User: The target is a Roadblock/LAMTOR2 domain-containing protein from Amycolatopsis: MNPSPWRSVRIAPARTPGGQATHVVLGLVAMGGGHLVAIRVGDGEPAHLARQGALELLASVRQVIAEQDRLDGRGSDE

The starting binder is an antibody Fv: VH: QVQLVQSGAEVKKPGSSVKVSCKASGGSLGSYTTYVSWVRQAPGQGLEWMGGIFPGSGTANYAQKFQGRVTITADESTSTAYMELSSLRSEDTAVYYCARSDFYRFPDVWGQGTTVTVSS VL: DIQMTQSPSSVSTSVGDRVTITCRASQDSEYPVAWYQQKPGKAPKLLIYDTDELQSGVPSRFSGSGSGTDFTLTISTLQPEDFATYYCQQNSPPTITFGGGTKVDIK

Predicted starting complex, target first:
Amino acid sequence: MNPSPWRSVRIAPARTPGGQATHVVLGLVAMGGGHLVAIRVGDGEPAHLARQGALELLASVRQVIAEQDRLDGRGSDE
Amino acid sequence: QVQLVQSGAEVKKPGSSVKVSCKASGGSLGSYTTYVSWVRQAPGQGLEWMGGIFPGSGTANYAQKFQGRVTITADESTSTAYMELSSLRSEDTAVYYCARSDFYRFPDVWGQGTTVTVSS
Amino acid sequence: DIQMTQSPSSVSTSVGDRVTITCRASQDSEYPVAWYQQKPGKAPKLLIYDTDELQSGVPSRFSGSGSGTDFTLTISTLQPEDFATYYCQQNSPPTITFGGGTKVDIK
């Protein structure tokens, strides 16, 4: 059984710890009559998130970026 | 809404380099989700992806065939992407297109094309 | 990485015919396919994205389908303006691959 291809694919550039170019892929996969958010690092096995898990990931990334900015001295003194 | 305008036709000698520009008008290349591809088409031949760039991060990707000969860059302040192909040969004679994707890697806005002719 | 084998390379056909164009990926990337139309001297025009979604402004006689390694573009009732060359494209991040093209000519 061949599942439908991903939809709404987006790519963010990334690097491995060794400095080689890689990427993070986000998209939608069909599952159980609906869709799940899919995320994959490079050619790795994807993870599938229901809507709530995806929203929690979004909020967490926002917070991690805020801390990154504080630690690196970007806008942390606001 | 956004248009991509490319630099004019070029005639080059073998062994030289060419740099083609691609300027966005009516919009910008500044979104971190914007991706610009370079695709060429030799006379009578099909479309061939050369590489592309995320202008926001400056991260470029290249087709294996062009690795080492092509350099793709972008200047966010002028909303312009560039493709430079070095060590030109006659088989590099082609129309070179830039194309933009928003959130997807499926280009939906294409430049008019730049004809590059390599002849002795 | 991925190669896209497009068939047929050309087809001679008549207005009103159904035309089916196939792309086969060298491996199942799980990523979607797009289809483009190109007329002589013009840049390609996106017809179908996400395998089966019609781009805005594209007539509904065009449709796409596929999964795994096999993808199709169908023109249900060919019109005079549809004589052109058609290309498939698949992403295999971080690369993009086009098929070799299918020329649709008047019989």

Where do they meet?

Expert: Mainly along the target's N-terminal stretch, Pro5 to Pro13, and at its strand residues His23, Val25 and Arg40. HC and LC mark the binder's heavy and light chains, each numbered sequentially. The structures and all effects on binding come from computational assessment of the interface, not from experiments. Each mutant is compared with the template, the best design so far.

User: LC Glu30 forms a salt bridge with target Arg40 and a backbone hydrogen bond with Trp6, while LC Thr51 rests on target Pro5. Does LC Glu30Tyr with LC Thr51Ile hurt binding?

Expert: Yes, predicted binding falls sharply. No reliable pose emerges, so the new contacts are unknown. Losing the salt bridge is a plausible cause, but either swap could be responsible.

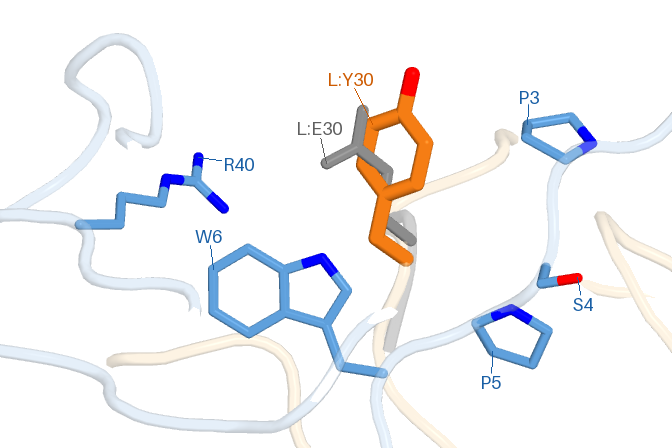
LC Glu30Tyr, with the old side chain gray, the new one orange, and target residues including Trp6 and Arg40 blue. The close-ups each come from a single predicted structure, whose polar contacts are dashed; some don't hold up in repeat predictions, and the text doesn't count them.

User: LC Asp50 lies against target Arg7 and hydrogen-bonds to the Ser8 backbone. Should LC Asp50Leu be avoided when paired with LC Glu30Leu, at the salt bridge to target Arg40?

Expert: Yes, computed binding drops steeply. The complex is too uncertain to read contacts from, though removing two acids beside target arginines probably sacrifices useful attraction.

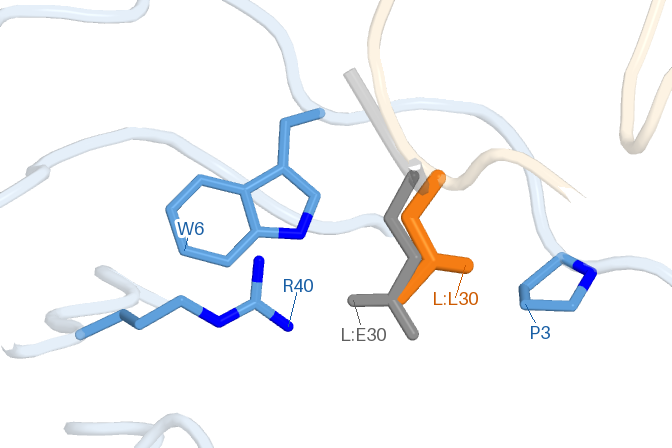
LC Glu30Leu laid onto the template's pose, near target Pro3, Trp6 and Arg40.

User: I'm considering ordering LC Tyr31Phe with LC Asp50Gly. The tyrosine touches target Trp6 and Val25 and hydrogen-bonds to Arg40; the aspartate meets Arg7 and Ser8. Is this mutant better or worse than the template?

Expert: Far worse, by prediction, and without a dependable pose. Phenylalanine lacks the hydrogen-bonding hydroxyl and glycine has no side chain, so both swaps may remove polar anchors.

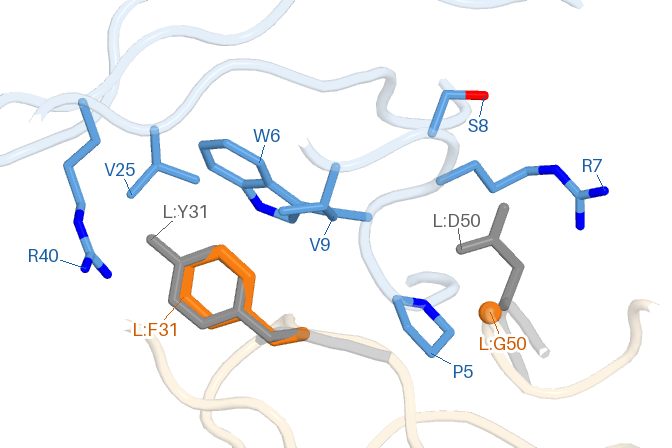
LC Tyr31Phe and LC Asp50Gly, with target Trp6, Arg7, Ser8, Val25 and Arg40.

User: HC Phe103 leans on target Arg10, and HC Ala60 has no lasting target contact. Does HC Ala60Thr with HC Phe103Ser hurt binding?

Expert: No, it is predicted to help, and both swaps enter the template. HC Ser103 still touches target Arg10 and adds a backbone-to-backbone hydrogen bond with Ile11, while HC Thr60 makes no stable contact. A smaller residue may let the loop settle against the target strand, although neither swap is tested alone.

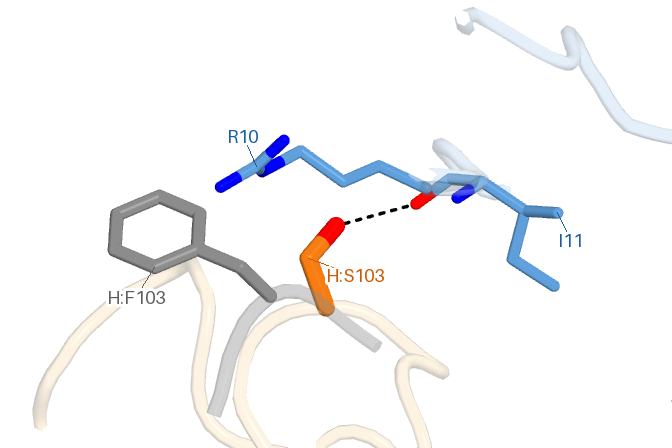
HC Phe103Ser beside target Arg10 and Ile11.

User: Should LC Glu30Arg with LC Asp50Ser be avoided? These replace the acids facing target Arg40 and Arg7, respectively.

Expert: Yes, modelled binding is much weaker. LC Arg30 keeps the backbone bond to target Trp6 and reaches Pro3, but the salt bridge is gone. LC Ser50 only grazes target Arg7 and Ser8. A more positive binder surface probably suits this arginine-rich site poorly.

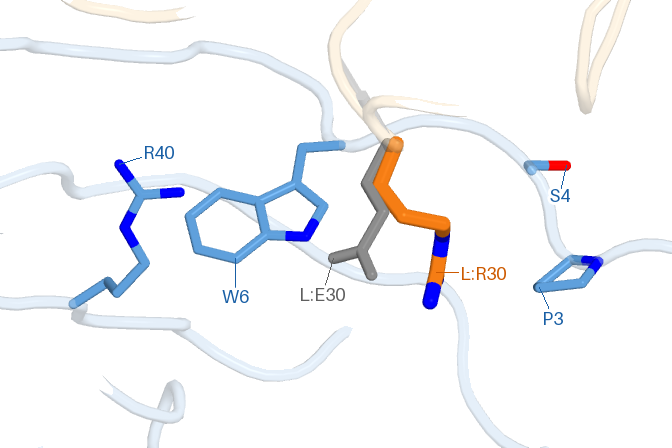
LC Glu30Arg among target Pro3, Ser4, Trp6 and Arg40.

User: HC Arg105 now sits near the like charge of target Arg10, and LC Asp50 still meets target Arg7 and Ser8. Would HC Arg105Gln with LC Asp50Tyr bind better or worse?

Expert: Much worse, in the prediction. HC Gln105 has no persistent contact. LC Tyr50 leaves target Arg7, lies against Ser8 and hydrogen-bonds to the Val9 backbone, while LC Pro32 picks up target Pro5. Any relief of repulsion seems outweighed, perhaps by the loss of the aspartate.

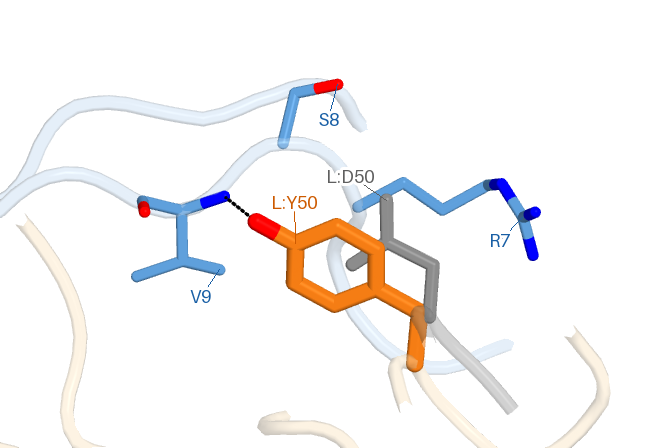
LC Asp50Tyr with target Arg7, Ser8 and Val9.

User: Does LC Glu30Ile alone hurt, given the glutamate's bonds to target Trp6 and Arg40?

Expert: Yes, it hurts predicted binding. Isoleucine keeps the backbone bond and touches both residues, but cannot form a salt bridge. LC Tyr31 and Pro32 also lose their packing against target Trp6, and HC Phe54 loses target Ile11. Hydrophobic contact appears to be a poor substitute for the charge here.

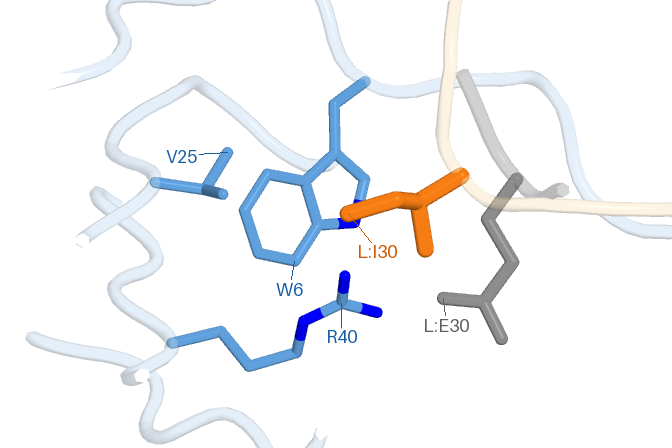
LC Glu30Ile near target Trp6, Val25 and Arg40.

User: HC Asn61 makes no consistent contact with the target. Should HC Asn61Tyr be avoided?

Expert: No, it boosts computed binding and joins the template. The tyrosine lies against target Ile11 and hydrogen-bonds to the Thr22 backbone. It likely spans a gap that asparagine cannot, offering a ring for the nonpolar side chain and a hydroxyl for the backbone.

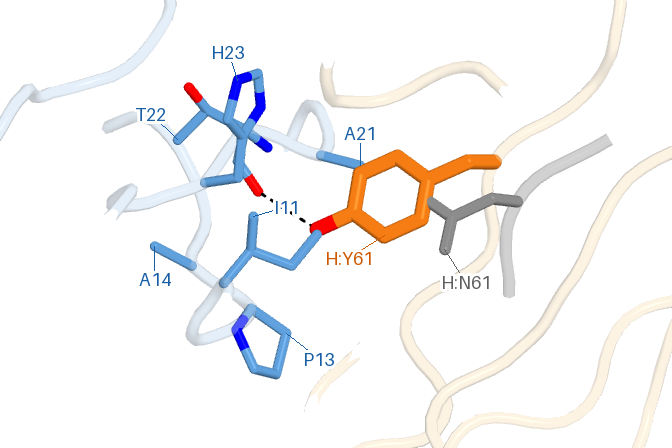
HC Asn61Tyr with target Ile11, Pro13, Thr22 and His23.

User: LC Asp28 only brushes target Asn2. If I order LC Asp28Pro, should I expect better or worse binding?

Expert: Neither; it is predicted to be about the same, so the template keeps aspartate. The proline has no stable contact, while LC Thr51 and Ser67 gain contact with target Pro5. This peripheral position apparently contributes little.

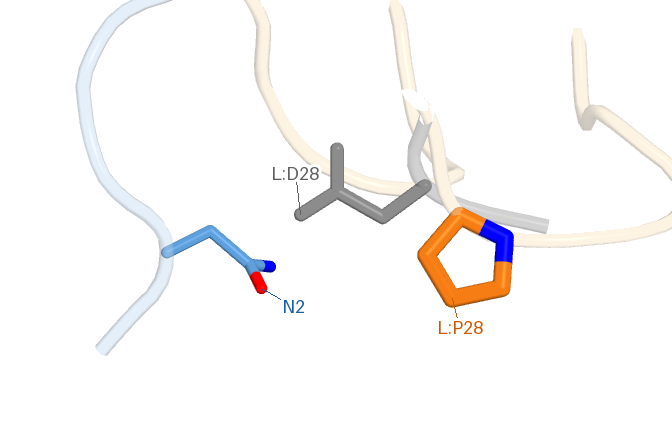
LC Asp28Pro beside target Asn2.

User: LC Glu53 packs against target Arg7 and forms a salt bridge with it, and LC Pro93 sits on target Ile11 and Val25. Does LC Glu53Ile with LC Pro93Glu hurt?

Expert: Yes, modelled binding weakens. LC Ile53 hardly reaches target Arg7. LC Glu93 touches target His23 but lies near the negative Asp43, and HC Tyr61 loses target Ile11. The missing salt bridge, new repulsion and lost packing could all contribute.

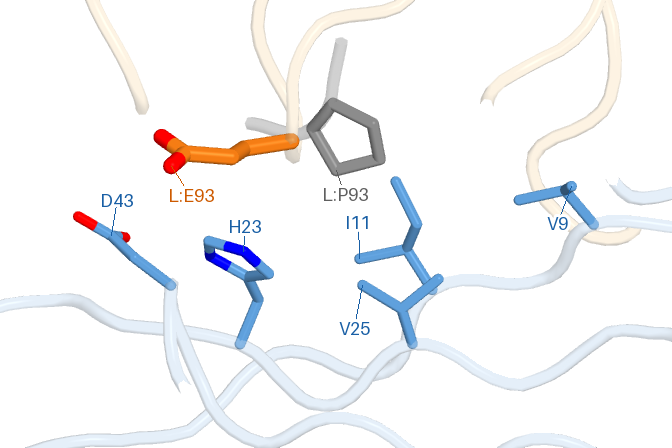
LC Pro93Glu among target Ile11, His23, Val25 and Asp43.

User: LC Asp52 also forms a salt bridge with target Arg7. Should I avoid LC Asp52Asn together with LC Pro93Phe, which replaces the proline on target Ile11 and Val25?

Expert: Yes, expected binding drops a long way. LC Asn52 holds target Arg7 by only a hydrogen bond. LC Phe93 touches target Ile11 and His23, with a backbone hydrogen bond to the latter, but loses Val25. HC Tyr61 loses target Ile11, and LC Tyr31 loses target Trp6. Lost charge, crowding by the ring, or both may be responsible.

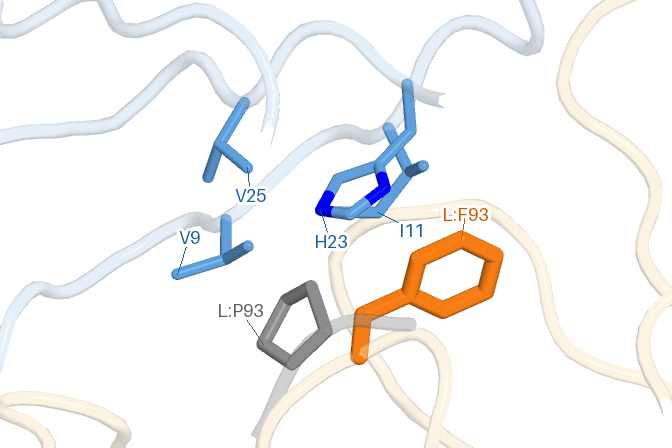
LC Pro93Phe with target Val9, Ile11, His23 and Val25.

User: HC Phe54 covers target Ile11 and Pro13, while LC Glu53 pairs with target Arg7. Is HC Phe54Glu with LC Glu53Arg a better or worse one to order?

Expert: Worse, with a large predicted loss. HC Glu54 retains only target Pro13, and LC Arg53 puts a positive charge beside target Arg7. HC Tyr61 loses target Ile11, and LC Tyr31 loses target Val9. Both swaps look mismatched: one brings an acid to a nonpolar patch, and the other turns attraction into repulsion.

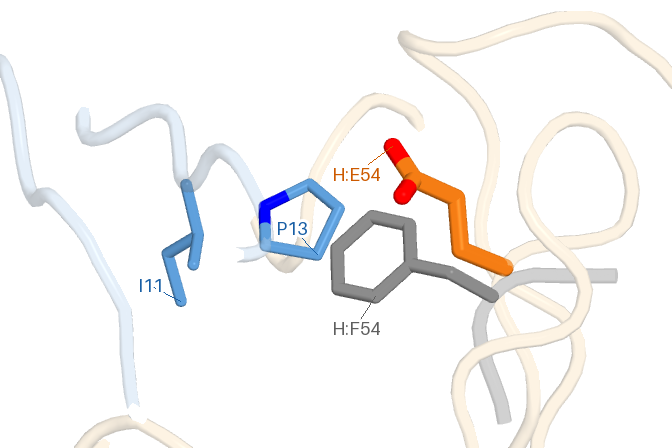
HC Phe54Glu beside target Ile11 and Pro13.

User: HC Tyr104 now touches target Ile11. LC Tyr31 contacts target Trp6, Val9 and Val25 and hydrogen-bonds to Arg40. Does HC Tyr104Trp with LC Tyr31Lys hurt?

Expert: Yes, computed binding suffers badly. HC Trp104 keeps target Ile11, but LC Lys31 gives up the ring's contacts and brings a like charge near target Arg40, the likelier problem. HC Tyr61 loses target Ile11 and LC Pro32 loses target Trp6, although LC Pro93 gains a backbone bond to target His23.

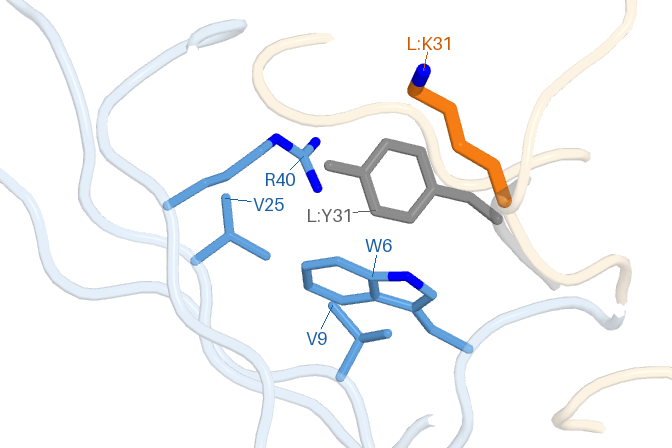
LC Tyr31Lys among target Trp6, Val9, Val25 and Arg40.

User: Neither HC Gly30 nor LC Asn91 touches the target consistently. Should HC Gly30Ser with LC Asn91Gln be avoided?

Expert: No, predicted binding improves, and the template takes both swaps. LC Gln91 meets target Val9, while HC Ser30 has no regular contact. Glutamine's extra methylene may supply the needed reach, but the two effects cannot be separated.

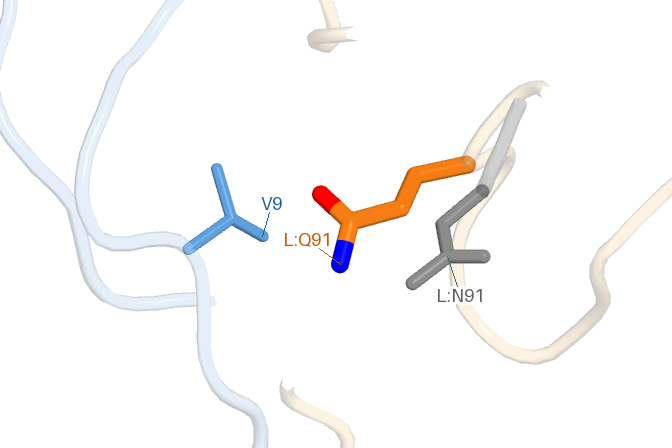
LC Asn91Gln next to target Val9.

User: HC Ser103 touches target Arg10 and bonds to the Ile11 backbone; LC Tyr31 meets target Trp6, Val9, Val25 and Arg40. Would HC Ser103Lys with LC Tyr31His bind better or worse?

Expert: Worse; modelled binding drops. HC Lys103 keeps the serine's contacts, and LC His31 keeps all the tyrosine's except target Val25. Among other shifts, HC Tyr104 loses target Val9 and LC Glu30 loses its salt bridge. The smaller ring may support that patch less well, and lysine near target Arg10 may add repulsion.

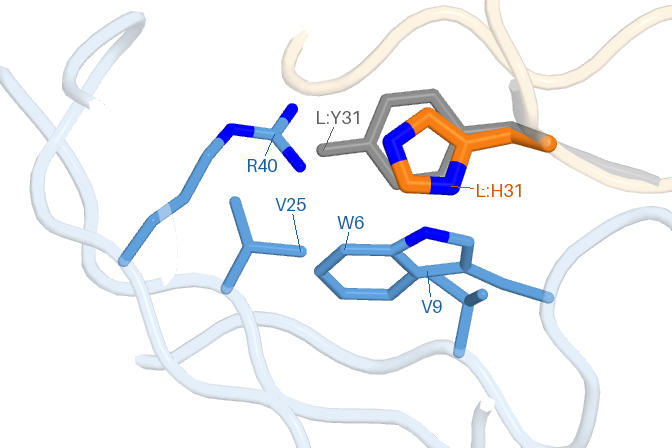
LC Tyr31His with target Trp6, Val9, Val25 and Arg40.

User: LC Pro32 nestles against target Trp6 and Val9, and LC Glu30 bonds to target Trp6 and Arg40. Does LC Glu30Phe with LC Pro32Phe hurt?

Expert: Yes, it is predicted to weaken binding. LC Phe30 keeps the backbone bond and touches target Pro3, without the salt bridge. LC Phe32 meets target Pro5, Trp6 and Arg7 but not Val9. LC Tyr31, Glu53 and Phe71 lose packing against target Val25, Arg7 and Pro5, respectively, suggesting that the added bulk disturbs the surrounding fit.

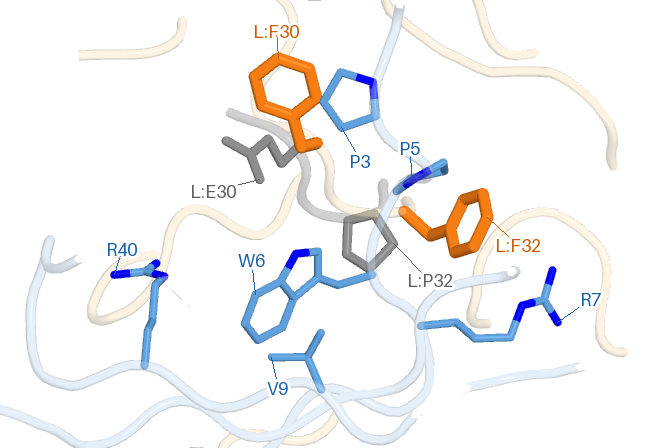
LC Pro32Phe and LC Glu30Phe among target Pro3, Pro5, Trp6, Arg7, Val9 and Arg40.

User: LC Pro94 rests against target His23. Should LC Pro94Ala be avoided?

Expert: Yes, computed binding declines. Alanine only skims target His23. HC Tyr61 and Tyr104 lose target Ile11, and HC Ser103 loses target Arg10, although HC Arg105 gains target Ile11 and LC Pro93 gains target His23. Proline may provide both contact and a loop shape that helps seat the heavy chain.

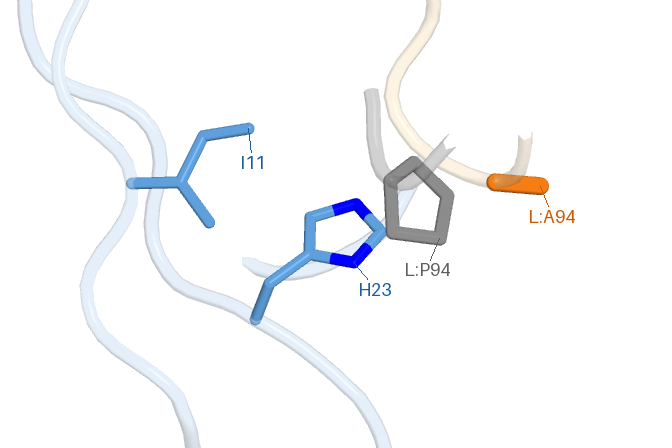
LC Pro94Ala near target Ile11 and His23.

User: What about ordering LC Pro94Ser, at that same contact with target His23? Better or worse than the template?

Expert: Worse, by prediction. Serine scarcely reaches target His23, which LC Pro93 again picks up. HC Tyr61, Tyr104 and Arg105 lose target Ile11, Val9 and Ser8, respectively. Small residues fall short whether polar or nonpolar, which suggests that proline's ring matters.

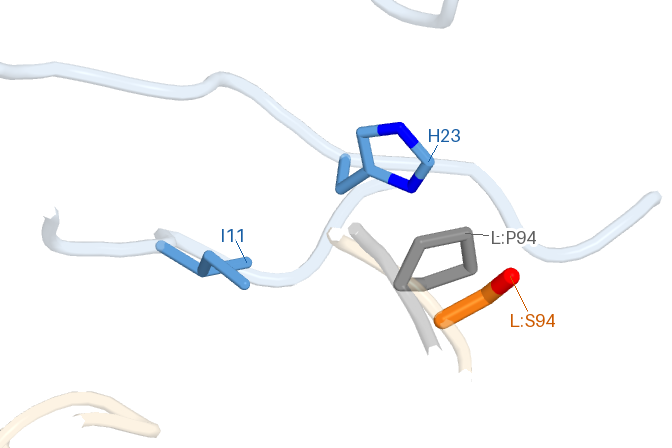
LC Pro94Ser near target Ile11 and His23.

User: Which design comes out best overall?

Expert: The one carrying HC Gly30Ser, Ala60Thr, Asn61Tyr and Phe103Ser, plus LC Asn91Gln: VH: QVQLVQSGAEVKKPGSSVKVSCKASGGSLSSYTTYVSWVRQAPGQGLEWMGGIFPGSGTTYYAQKFQGRVTITADESTSTAYMELSSLRSEDTAVYYCARSDSYRFPDVWGQGTTVTVSS VL: DIQMTQSPSSVSTSVGDRVTITCRASQDSEYPVAWYQQKPGKAPKLLIYDTDELQSGVPSRFSGSGSGTDFTLTISTLQPEDFATYYCQQQSPPTITFGGGTKVDIK

Its interface is confidently modelled, and its predicted binding is far better than the starting design's.

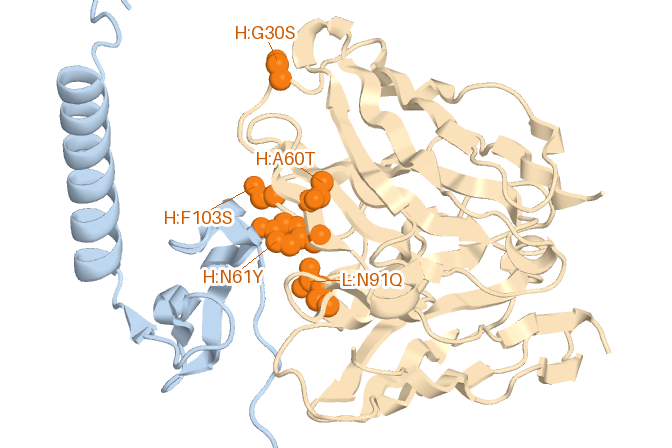
The whole final complex, with the target pale blue, the binder pale orange, and side chains that differ from the start as orange spheres.

User: What does this target want from a binder?

Expert: The predictions favor acids facing its arginines: LC Glu30 for target Arg40, and LC Asp50, Asp52 and Glu53 for target Arg7. Of these, only LC Glu30 is tested alone.

They also favor rings along the target's Trp6, Val9, Ile11, Pro13, His23 and Val25, supplied by HC Phe54, Tyr61 and Tyr104 and by LC Tyr31, Pro32, Pro93 and Pro94. HC Tyr61, which combines packing with a hydrogen bond, is the clearest individual gain. A small HC Ser103 beside the target strand and a longer LC Gln91 reaching target Val9 look useful, though each arrives with a second swap.

The predictions argue against removing those acids, placing positive charges beside target Arg7 or Arg40, putting acids on the nonpolar patch or near target Asp43, and replacing the LC interface prolines.